# Interface review of a minibinder against a SigE family sigma factor

The target is a SigE family RNA polymerase sigma factor from Actinomycetes.

Target sequence: MSRHDELGEFTDFVTGYQGKMVRLAELLSGDRGRAEGLAQDGFAKAYAAWDIRGGDPAAYVRRCIINANTDWWRRRVRFEQPSPQVPEVFAHVDPAAASAARDLVLRALAKLTSRERAVLALRFYLDLSELQIARELGISPGTVKSATSRALAKLRADAELRSEVAS

Starting binder sequence: DVDRIVEEYADTPEVREFFRRFGRENDLSPEEVARLRRYFERRLRRHPELLELPVELQFALLMPEGGLDDYDDDR

Backbone model:
């Protein structure tokens, strides 16, 4: 396969997956501006490794996004700057949904660990099986199950607060 | 059984009001809102453990980025 054919395949891949990877990054980070950067970095790494990657380039980009987001939070914690305190931005994707309901959703997701958000996004947004998630994150399927269960329990507990307000 | 449960849930006031408000806030036609609801129901059938969450969280976890343009393609 020529270098031109590989570039064309990569461009088609980016076009087909960009929206999904940006949304994944947004669910993980809680910030649309960072999400676009995370996705762009993931695609750039995938391009650099295009010839070496066997199988599924989408899985590679997902892992790059997850790792870069985790490293970003670790750096902020080490340097004492809590990133989640900035307002969340969905304006480019869903501008009219920036209501009180969106704020409640973002607050609920912010209470989850980075692993819990990653597992929820991979399981429910991208429809990956527990085994696929375990392979992607480098953790056991049992850890995927427990992280999913804990994440859902936290979301249900937050929903109880909103139900109290809506009643 | 899951199909019936999701169908009945989607017709609850909570879900109807959410999609009515979402359609109004995003200037969506009734047909566009109906497409969005059908896609949401399909996704929810695959993930019934989300039924205990409010519709706002279900939507945030299940729905694709921003537009209506990908909803029929994600079947």
């Amino acid at each position: 396969m020529s270098r031109h054919d590989e570039l064309g395949e990569f461009t088609d891949f980016v076009t087909g997956y960009q929206g999904k990877m940006v949304r994944l990054a947004e669910l993980l980070s809680g910030d649309r501006g960072r999400a676009e950067g995370l996705a762009q970095d993931g695609f750039a790494k995938a391009y650099a490794a295009w010839d070496i990657r066997g199988g599924d380039p989408a899985a590679y980009v997902r892992r790059c996004i997850i790792n870069a987001n985790t490293d970003w939070w670790r750096r902020r914690v080490r340097f004492e700057q809590p990133s989640p305190q900035v307002p969340e931005v969905f304006a480019h994707v869903d501008p009219a949904a920036a209501s009180a309901a969106r704020d409640l959703v973002l607050r609920a997701l912010a209470k989850l660990t980075s692993r819990e958000r990653a597992v929820l996004a991979l399981r429910f947004y991208l429809d990956l099986s527990e085994l696929q998630i375990a392979r992607e994150l480098g953790i056991s399927p049992g850890t995927v199950k427990s992280a999913t269960s804990r994440a859902l329990a936290k979301l249900r507990a937050d929903a109880e607060l909103r139900s109290e307000v809506a009643s | 059984d899951v199909d019936r449960i999701v169908e009945e849930y989607a017709d609850t006031p909570e879900v109807r009001e959410f999609f009515r408000r979402f359609g109004r806030e995003n200037d969506l036609s009734p047909e566009e809102v109906a497409r969005l609801r059908r896609y949401f129901e399909r996704r929810l059938r695959r993930h019934p453990e989300l039924l205990e969450l409010p519709v706002e969280l279900q939507f945030a976890l299940l729905m694709p980025e921003g537009g209506l343009d990908d909803y029929d393609d994600d079947r």

All structures and binding effects described here come from computational prediction, not from measurement.

## Binder helix 5, the following loop and nearby helices

The first variant changes leucine 62 to isoleucine in binder helix 5, where the leucine rests against the target's Phe124. The mutation is predicted to be neutral, and the starting design remains the baseline. Isoleucine meets the same ring, so moving the side chain's branch point appears to matter little.

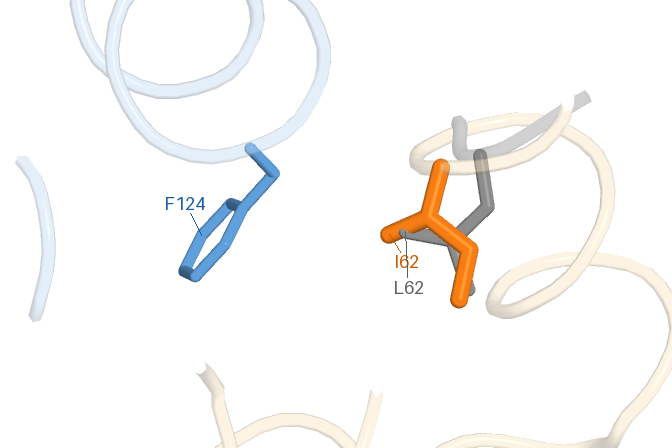
Leucine 62 to isoleucine beside target Phe124, with the old side chain in gray, the new one in orange and target residues in blue. Throughout, dashed lines are the polar contacts of just the one model drawn; the text follows the consensus of the predictions, so the two can differ.

In the loop after helix 5, mutating glycine 66 to leucine replaces a residue that only grazes target Val93. Predicted affinity stays about level, and the glycine is retained. The leucine finds no lasting partner on the target, which probably explains why its added hydrophobic surface brings nothing.

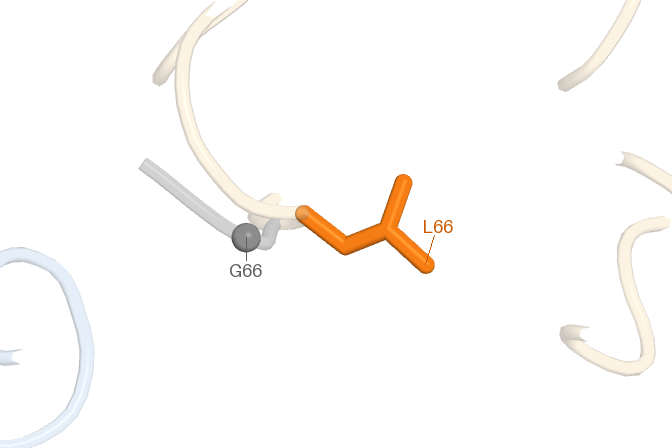
Glycine 66 to leucine, with the old binder laid onto the new pose and no target residue near enough to draw.

The next variant combines phenylalanine 22 to tryptophan in helix 2, leucine 50 to isoleucine in helix 4 and glutamate 65 to alanine in the loop. Binder Phe22 brushes target Ala97, and binder Leu50 lies against target Phe124. The glutamate touches the target's Gly19, Arg23 and Val93 and forms a salt bridge with its Arg32. Together the mutations leave the modelled interaction about as strong as before, and none is kept.

The tryptophan makes no consistent contact, the isoleucine still meets Phe124, and the alanine retains only Arg23. Elsewhere, binder Arg46 settles against target Asp127. The lost salt bridge may be dispensable, although opposing effects could cancel in this combination.

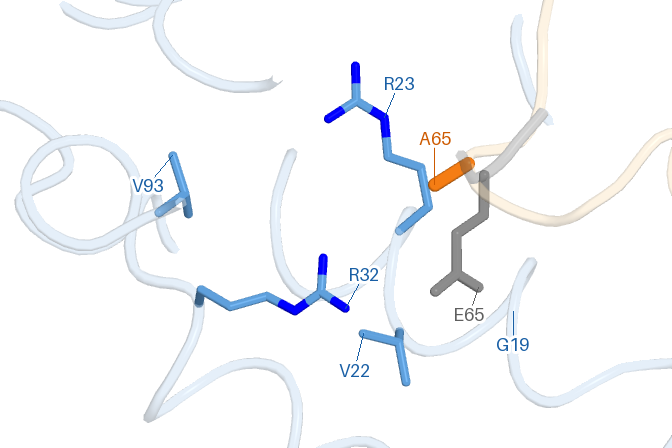
Glutamate 65 to alanine, with target Gly19, Val22, Arg23, Arg32 and Val93.

Changing asparagine 26 to glutamate puts a charge on helix 2, at a position in marginal contact with target Ala96. The variant is neither superior nor inferior by the score, so the baseline stands. The glutamate does not engage the target reliably, and its charge presumably goes unused.

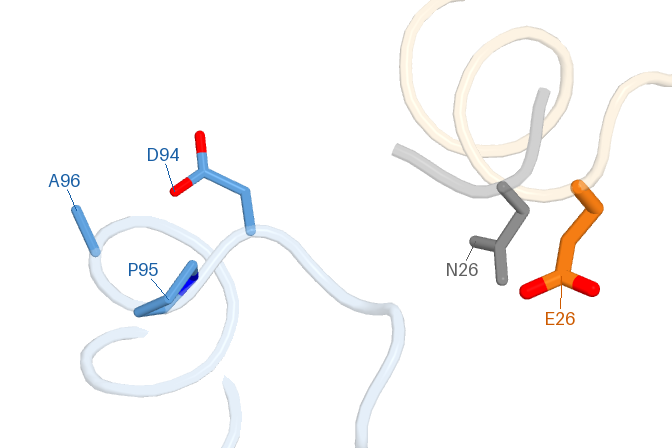
Asparagine 26 to glutamate, near target Asp94, Pro95 and Ala96.

Back in helix 5, alanine 60 to glycine removes a methyl group from a residue that touches target Val105 and hydrogen bonds through its backbone to target Arg23. Predicted affinity increases, and this variant becomes the baseline. Glycine preserves the hydrogen bond but gives up the Val105 contact. The contacts alone do not explain the gain; a smaller, more flexible residue might let the helix sit more comfortably against the target.

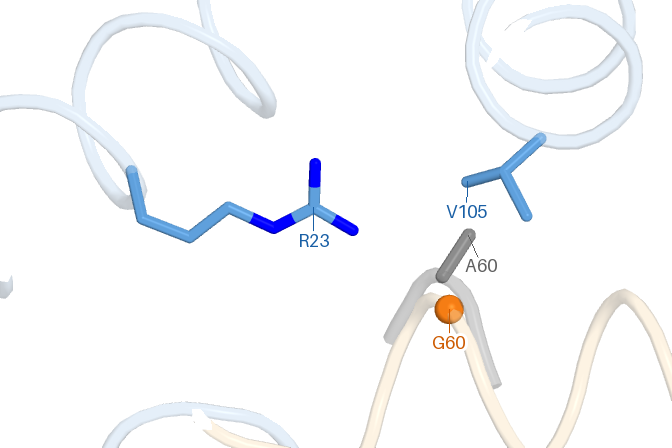
Alanine 60 to glycine, with target Arg23 and Val105.

## Target Arg156, the binder's tail and target Phe124

Mutating glutamate 52 to aspartate shortens an acidic side chain on binder helix 4 that lies against target Arg156. There is little change in predicted affinity, and the mutation is set aside. Aspartate keeps that contact and makes a salt bridge with the arginine, while binder Glu49 gains a backbone hydrogen bond to it. Such polar pairings compete with water, which may limit their net value.

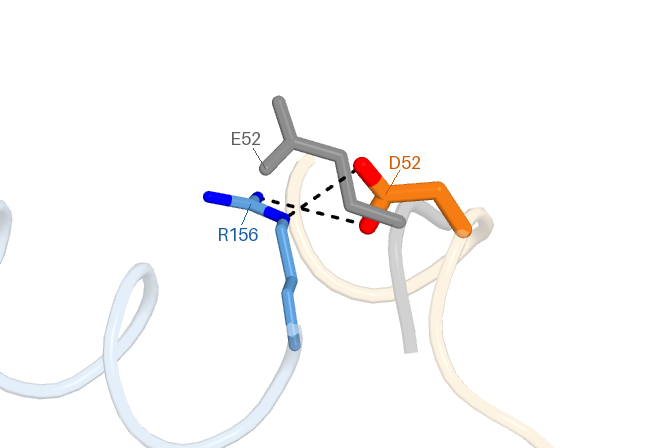
Glutamate 52 to aspartate, next to target Arg156.

Near the binder's C terminus, aspartate 74 to alanine removes a charge from a tail position with no persistent target contact. The predicted effect is neutral, and the aspartate stays. Alanine is equally disengaged, consistent with a position outside the interface. A hydrogen bond between the backbones of binder Leu61 and target Tyr125 disappears without evident cost.

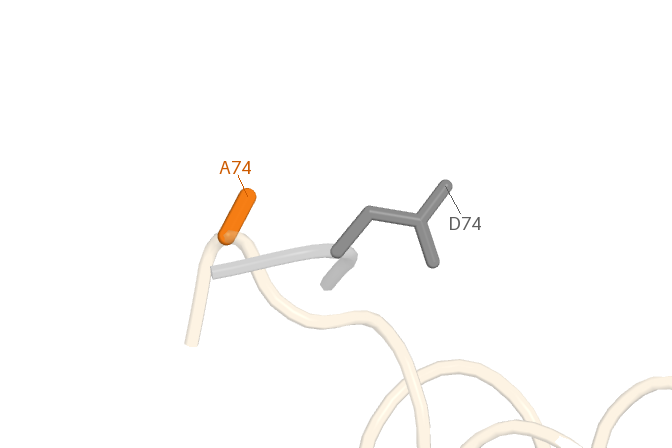
Aspartate 74 to alanine, with the old binder superimposed on the new pose and no target residue close enough to show.

Leucine 62 to threonine places a smaller, partly polar residue on helix 5, where the leucine leans on target Phe124. The modelled interaction gets stronger, and Thr62 joins Gly60 in the baseline. Threonine only skims the target's Phe124 and Tyr125. Farther away, binder Phe22 gains contact with target Ala97 and binder Glu65 with target Gly19, while binder Glu52 stops packing against target Arg156.

Isoleucine, which branches as threonine does, made no difference in the starting design. Reduced bulk or added polarity is therefore a likelier cause than branching, perhaps by allowing the binder to settle differently.

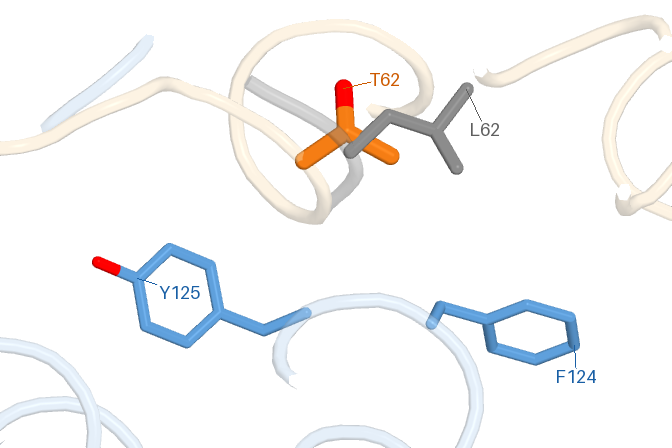
Leucine 62 to threonine, with target Phe124 and Tyr125.

Glutamate 52 to aspartate now recurs on this baseline, in which the glutamate forms a salt bridge with target Arg156. By the score the two designs are about equal, so glutamate is retained. Aspartate holds the bridge and also nestles against the arginine. Either acid seems able to serve this partner.

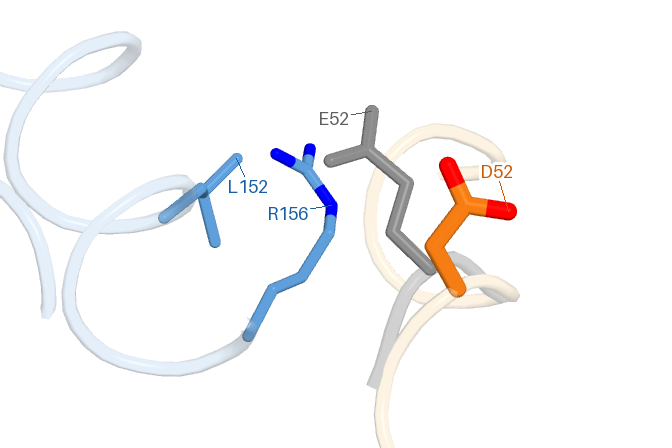
Glutamate 52 to aspartate, with target Leu152 and Arg156.

## The charged patches around target Asp127 and Arg32

Histidine 47 to aspartate alters the loop between binder helices 3 and 4. The histidine fits against the target's Arg123, Phe124 and Asp127, hydrogen bonding to Asp127 and to the backbone of Arg123. Predicted affinity decreases sharply, and the variant is dropped.

Aspartate forms a salt bridge with Arg123 and still touches Phe124, but it loses the hydrogen bonds and brings a negative charge close to Asp127. Binder Glu49 also pairs with Arg123. Meanwhile binder Phe18 and Phe22 lose target Ala101 and Ser99, respectively, and binder Arg43 loses its hydrogen bond to the backbone of target Tyr125. The disrupted network and charge repulsion probably outweigh the new salt bridges.

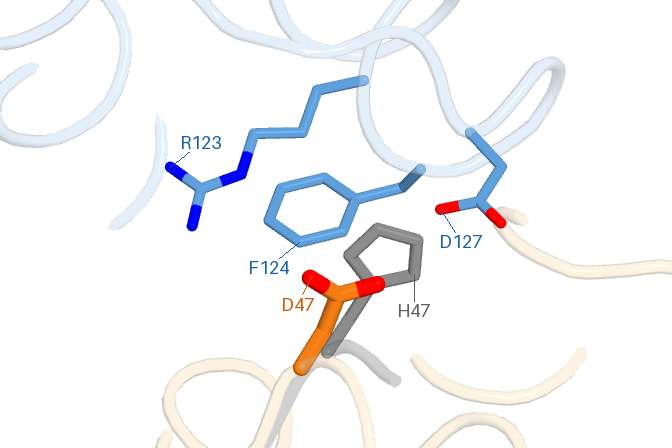
Histidine 47 to aspartate, among target Arg123, Phe124 and Asp127.

In the loop after helix 5, glutamate 65 to aspartate shortens a side chain that touches the target's Gly19 and Arg23, bridges to its Arg32 and Arg102, and sits near its like-charged Glu26. The modelled interaction is essentially unchanged, and the baseline stays as it is. Aspartate loses Gly19, and binder Phe22 parts from target Ser99. The charged pairings and the Arg23 contact survive, which may be why the shorter reach is tolerated.

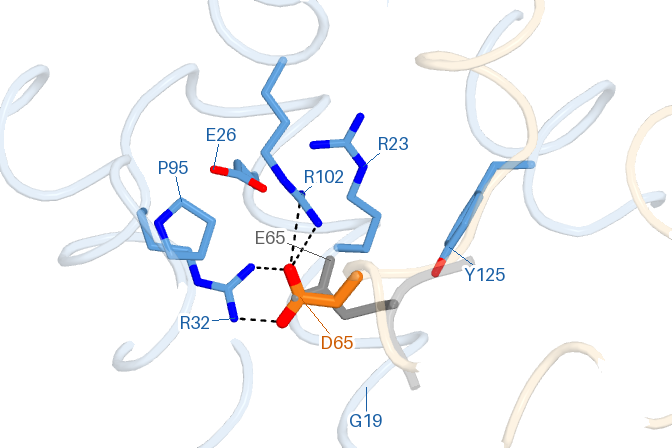
Glutamate 65 to aspartate, with target Gly19, Arg23, Glu26, Arg32, Pro95, Arg102 and Tyr125.

Another variant joins tyrosine 39 to phenylalanine in helix 3, leucine 57 to isoleucine in helix 5 and glutamate 65 to alanine. The tyrosine has no regular target partner, the leucine sits against target Leu104 and Val105, and the glutamate makes the contacts just described. This set is predicted to be neutral and is not carried forward.

Phenylalanine stays clear of the target, isoleucine keeps the leucine's partners, and alanine again touches only target Arg23. Binder Glu52 gains packing against target Arg156, while binder Phe22 loses target Ala97. The salt bridges at position 65 again look expendable, possibly because removing the acid also relieves repulsion from target Glu26, though no variant isolates this mutation.

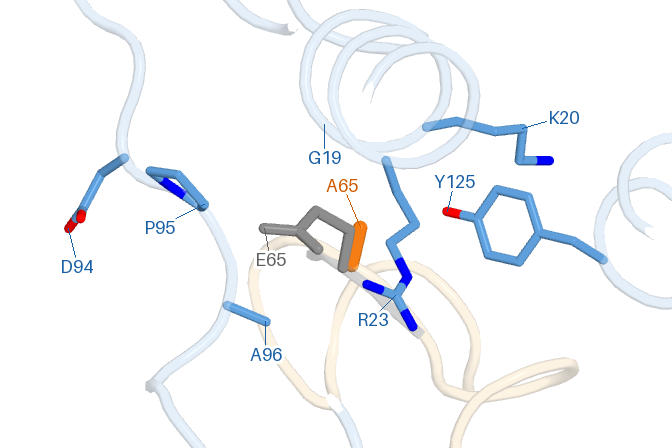
Glutamate 65 to alanine, with target Gly19, Lys20, Arg23, Asp94, Pro95, Ala96 and Tyr125.

Histidine 47 to valine substitutes a nonpolar side chain for the binder ring that hydrogen bonds to target Asp127 and the backbone of target Arg123. The variant is far inferior by the score, and histidine is kept. Valine touches target Arg123 and Phe124, but its side chain cannot hydrogen bond and it no longer reaches Asp127.

Binder Phe18, Phe22 and Leu53 lose contact with target Ala101, Ser99 and Arg156, respectively. Binder Leu57 picks up target Ala108, and binder Glu49 bridges to Arg123 while nearing the like charge of target Glu130. Since an uncharged replacement also fares badly, the loss of histidine's hydrogen bonds and fit is the likely cost common to valine and aspartate.

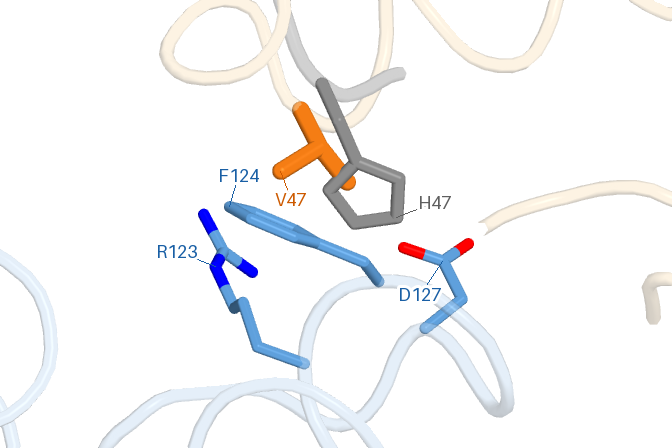
Histidine 47 to valine, with target Arg123, Phe124 and Asp127.

## The nonpolar surface around target Leu155, Ala101 and Leu104

Leucine 53 to glutamate introduces a charge in the loop after binder helix 4, where the leucine rests on target Leu155 and Arg156. The mutation is predicted to diminish binding greatly and is rejected. Glutamate forms a salt bridge with Arg156 but abandons the leucine's packing.

Binder Leu57 now reaches Leu155, binder Glu49 trades contact with target Leu152 for a bridge to target Arg123, and binder Glu65 loses target Gly19. It seems that this site needs nonpolar cover, for which a charge pair is a poor substitute.

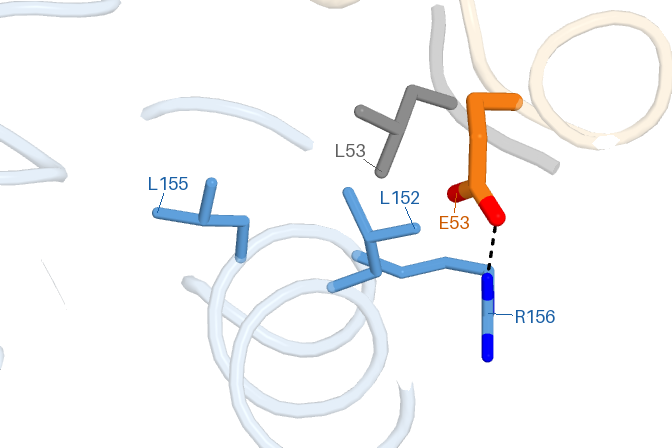
Leucine 53 to glutamate, beside target Leu152, Leu155 and Arg156.

On helix 2, phenylalanine 18 to tryptophan enlarges a ring that lies against target Ala101. The modelled interaction gets weaker, so phenylalanine remains. Tryptophan has no stable hold on the target, and binder Phe22 exchanges contact with target Ser99 for Ala98. The larger ring probably cannot fit where phenylalanine does.

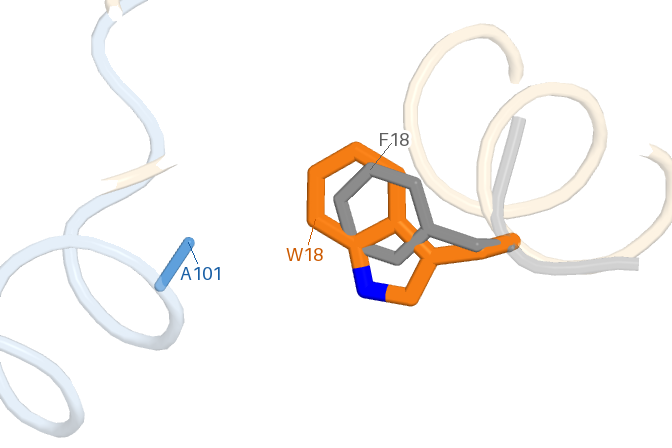
Phenylalanine 18 to tryptophan, near target Ala101.

A further variant combines leucine 36 to alanine in helix 3 with glutamate 56 to glutamine and leucine 57 to isoleucine in helix 5. Binder Leu36 has no sustained contact with the target, binder Glu56 touches target Leu104, and binder Leu57 touches target Leu104 and Val105. The combination is predicted to boost binding and becomes the baseline.

The alanine remains off the interface, while the glutamine adds target Ala101 and the isoleucine adds target Leu161. Binder Pro54 shifts from target Ala159 to Val165, binder Glu52 lies against target Arg156, and binder Glu49 bridges to target Arg123. An uncharged amide may suit this nonpolar surface better than a carboxylate. Still, no single mutation can be credited, and Ile57 also appears in an earlier neutral combination.

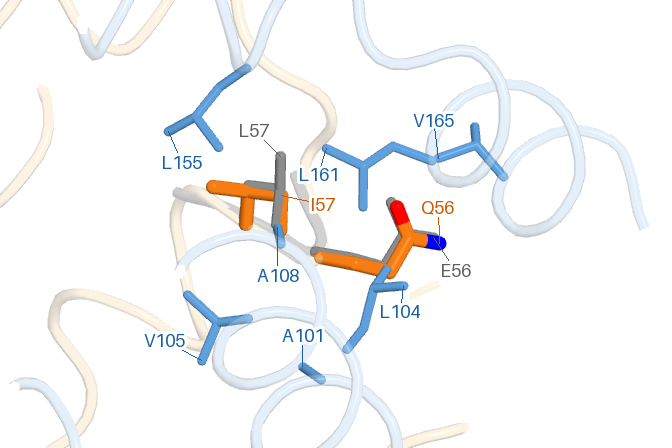
Leucine 57 to isoleucine and glutamate 56 to glutamine, with target Ala101, Leu104, Val105, Ala108, Leu155, Leu161 and Val165.

## The whole interface

This last variant is the best design overall, differing from the start by Ala36, Gln56, Ile57, Gly60 and Thr62. It is far superior to the starting design by the score, and its interface is predicted with confidence.

Final binder sequence: DVDRIVEEYADTPEVREFFRRFGRENDLSPEEVARARRYFERRLRRHPELLELPVQIQFGLTMPEGGLDDYDDDR

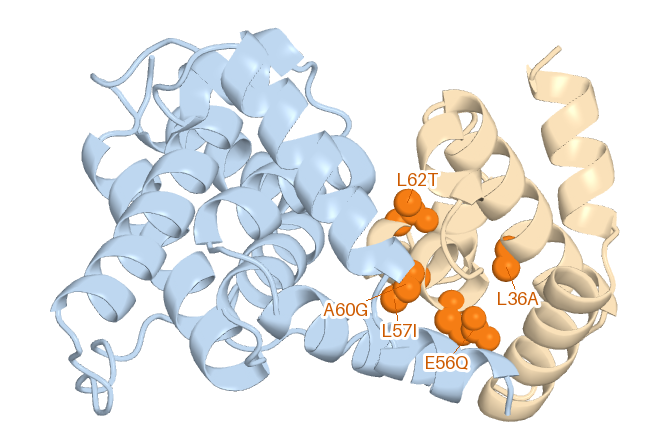
The final complex, with the target in pale blue, the binder in pale orange and side chains that differ from the start as orange spheres.

The predictions favor a binder that keeps His47 hydrogen bonded to target Asp127, a hydrophobic Leu53 over target Leu155, and a ring the size of Phe18 against target Ala101. In the model, binder Arg43 and Arg46 also pair with Asp127, and binder Leu61 meets target Leu27, Val105 and Phe124, although no variant tests these positions.

Along binder helix 5, the preference is for small residues, glycine at 60 and threonine at 62. Glutamine at 56 and isoleucine at 57, facing target Leu104, are supported only as a set with alanine at 36. Either acid is acceptable at binder positions 52 and 65, and the substitutions tried at 26, 66 and 74 make little difference.

The changes to avoid are aspartate or valine at 47, glutamate at 53 and tryptophan at 18. An extra salt bridge is a poor guide by itself, since the one between binder Glu49 and target Arg123 appears both in the best design and in strongly disfavored variants. The predictions favor preserving the histidine's hydrogen bonding and the nonpolar fit over trading either for a new charge pair.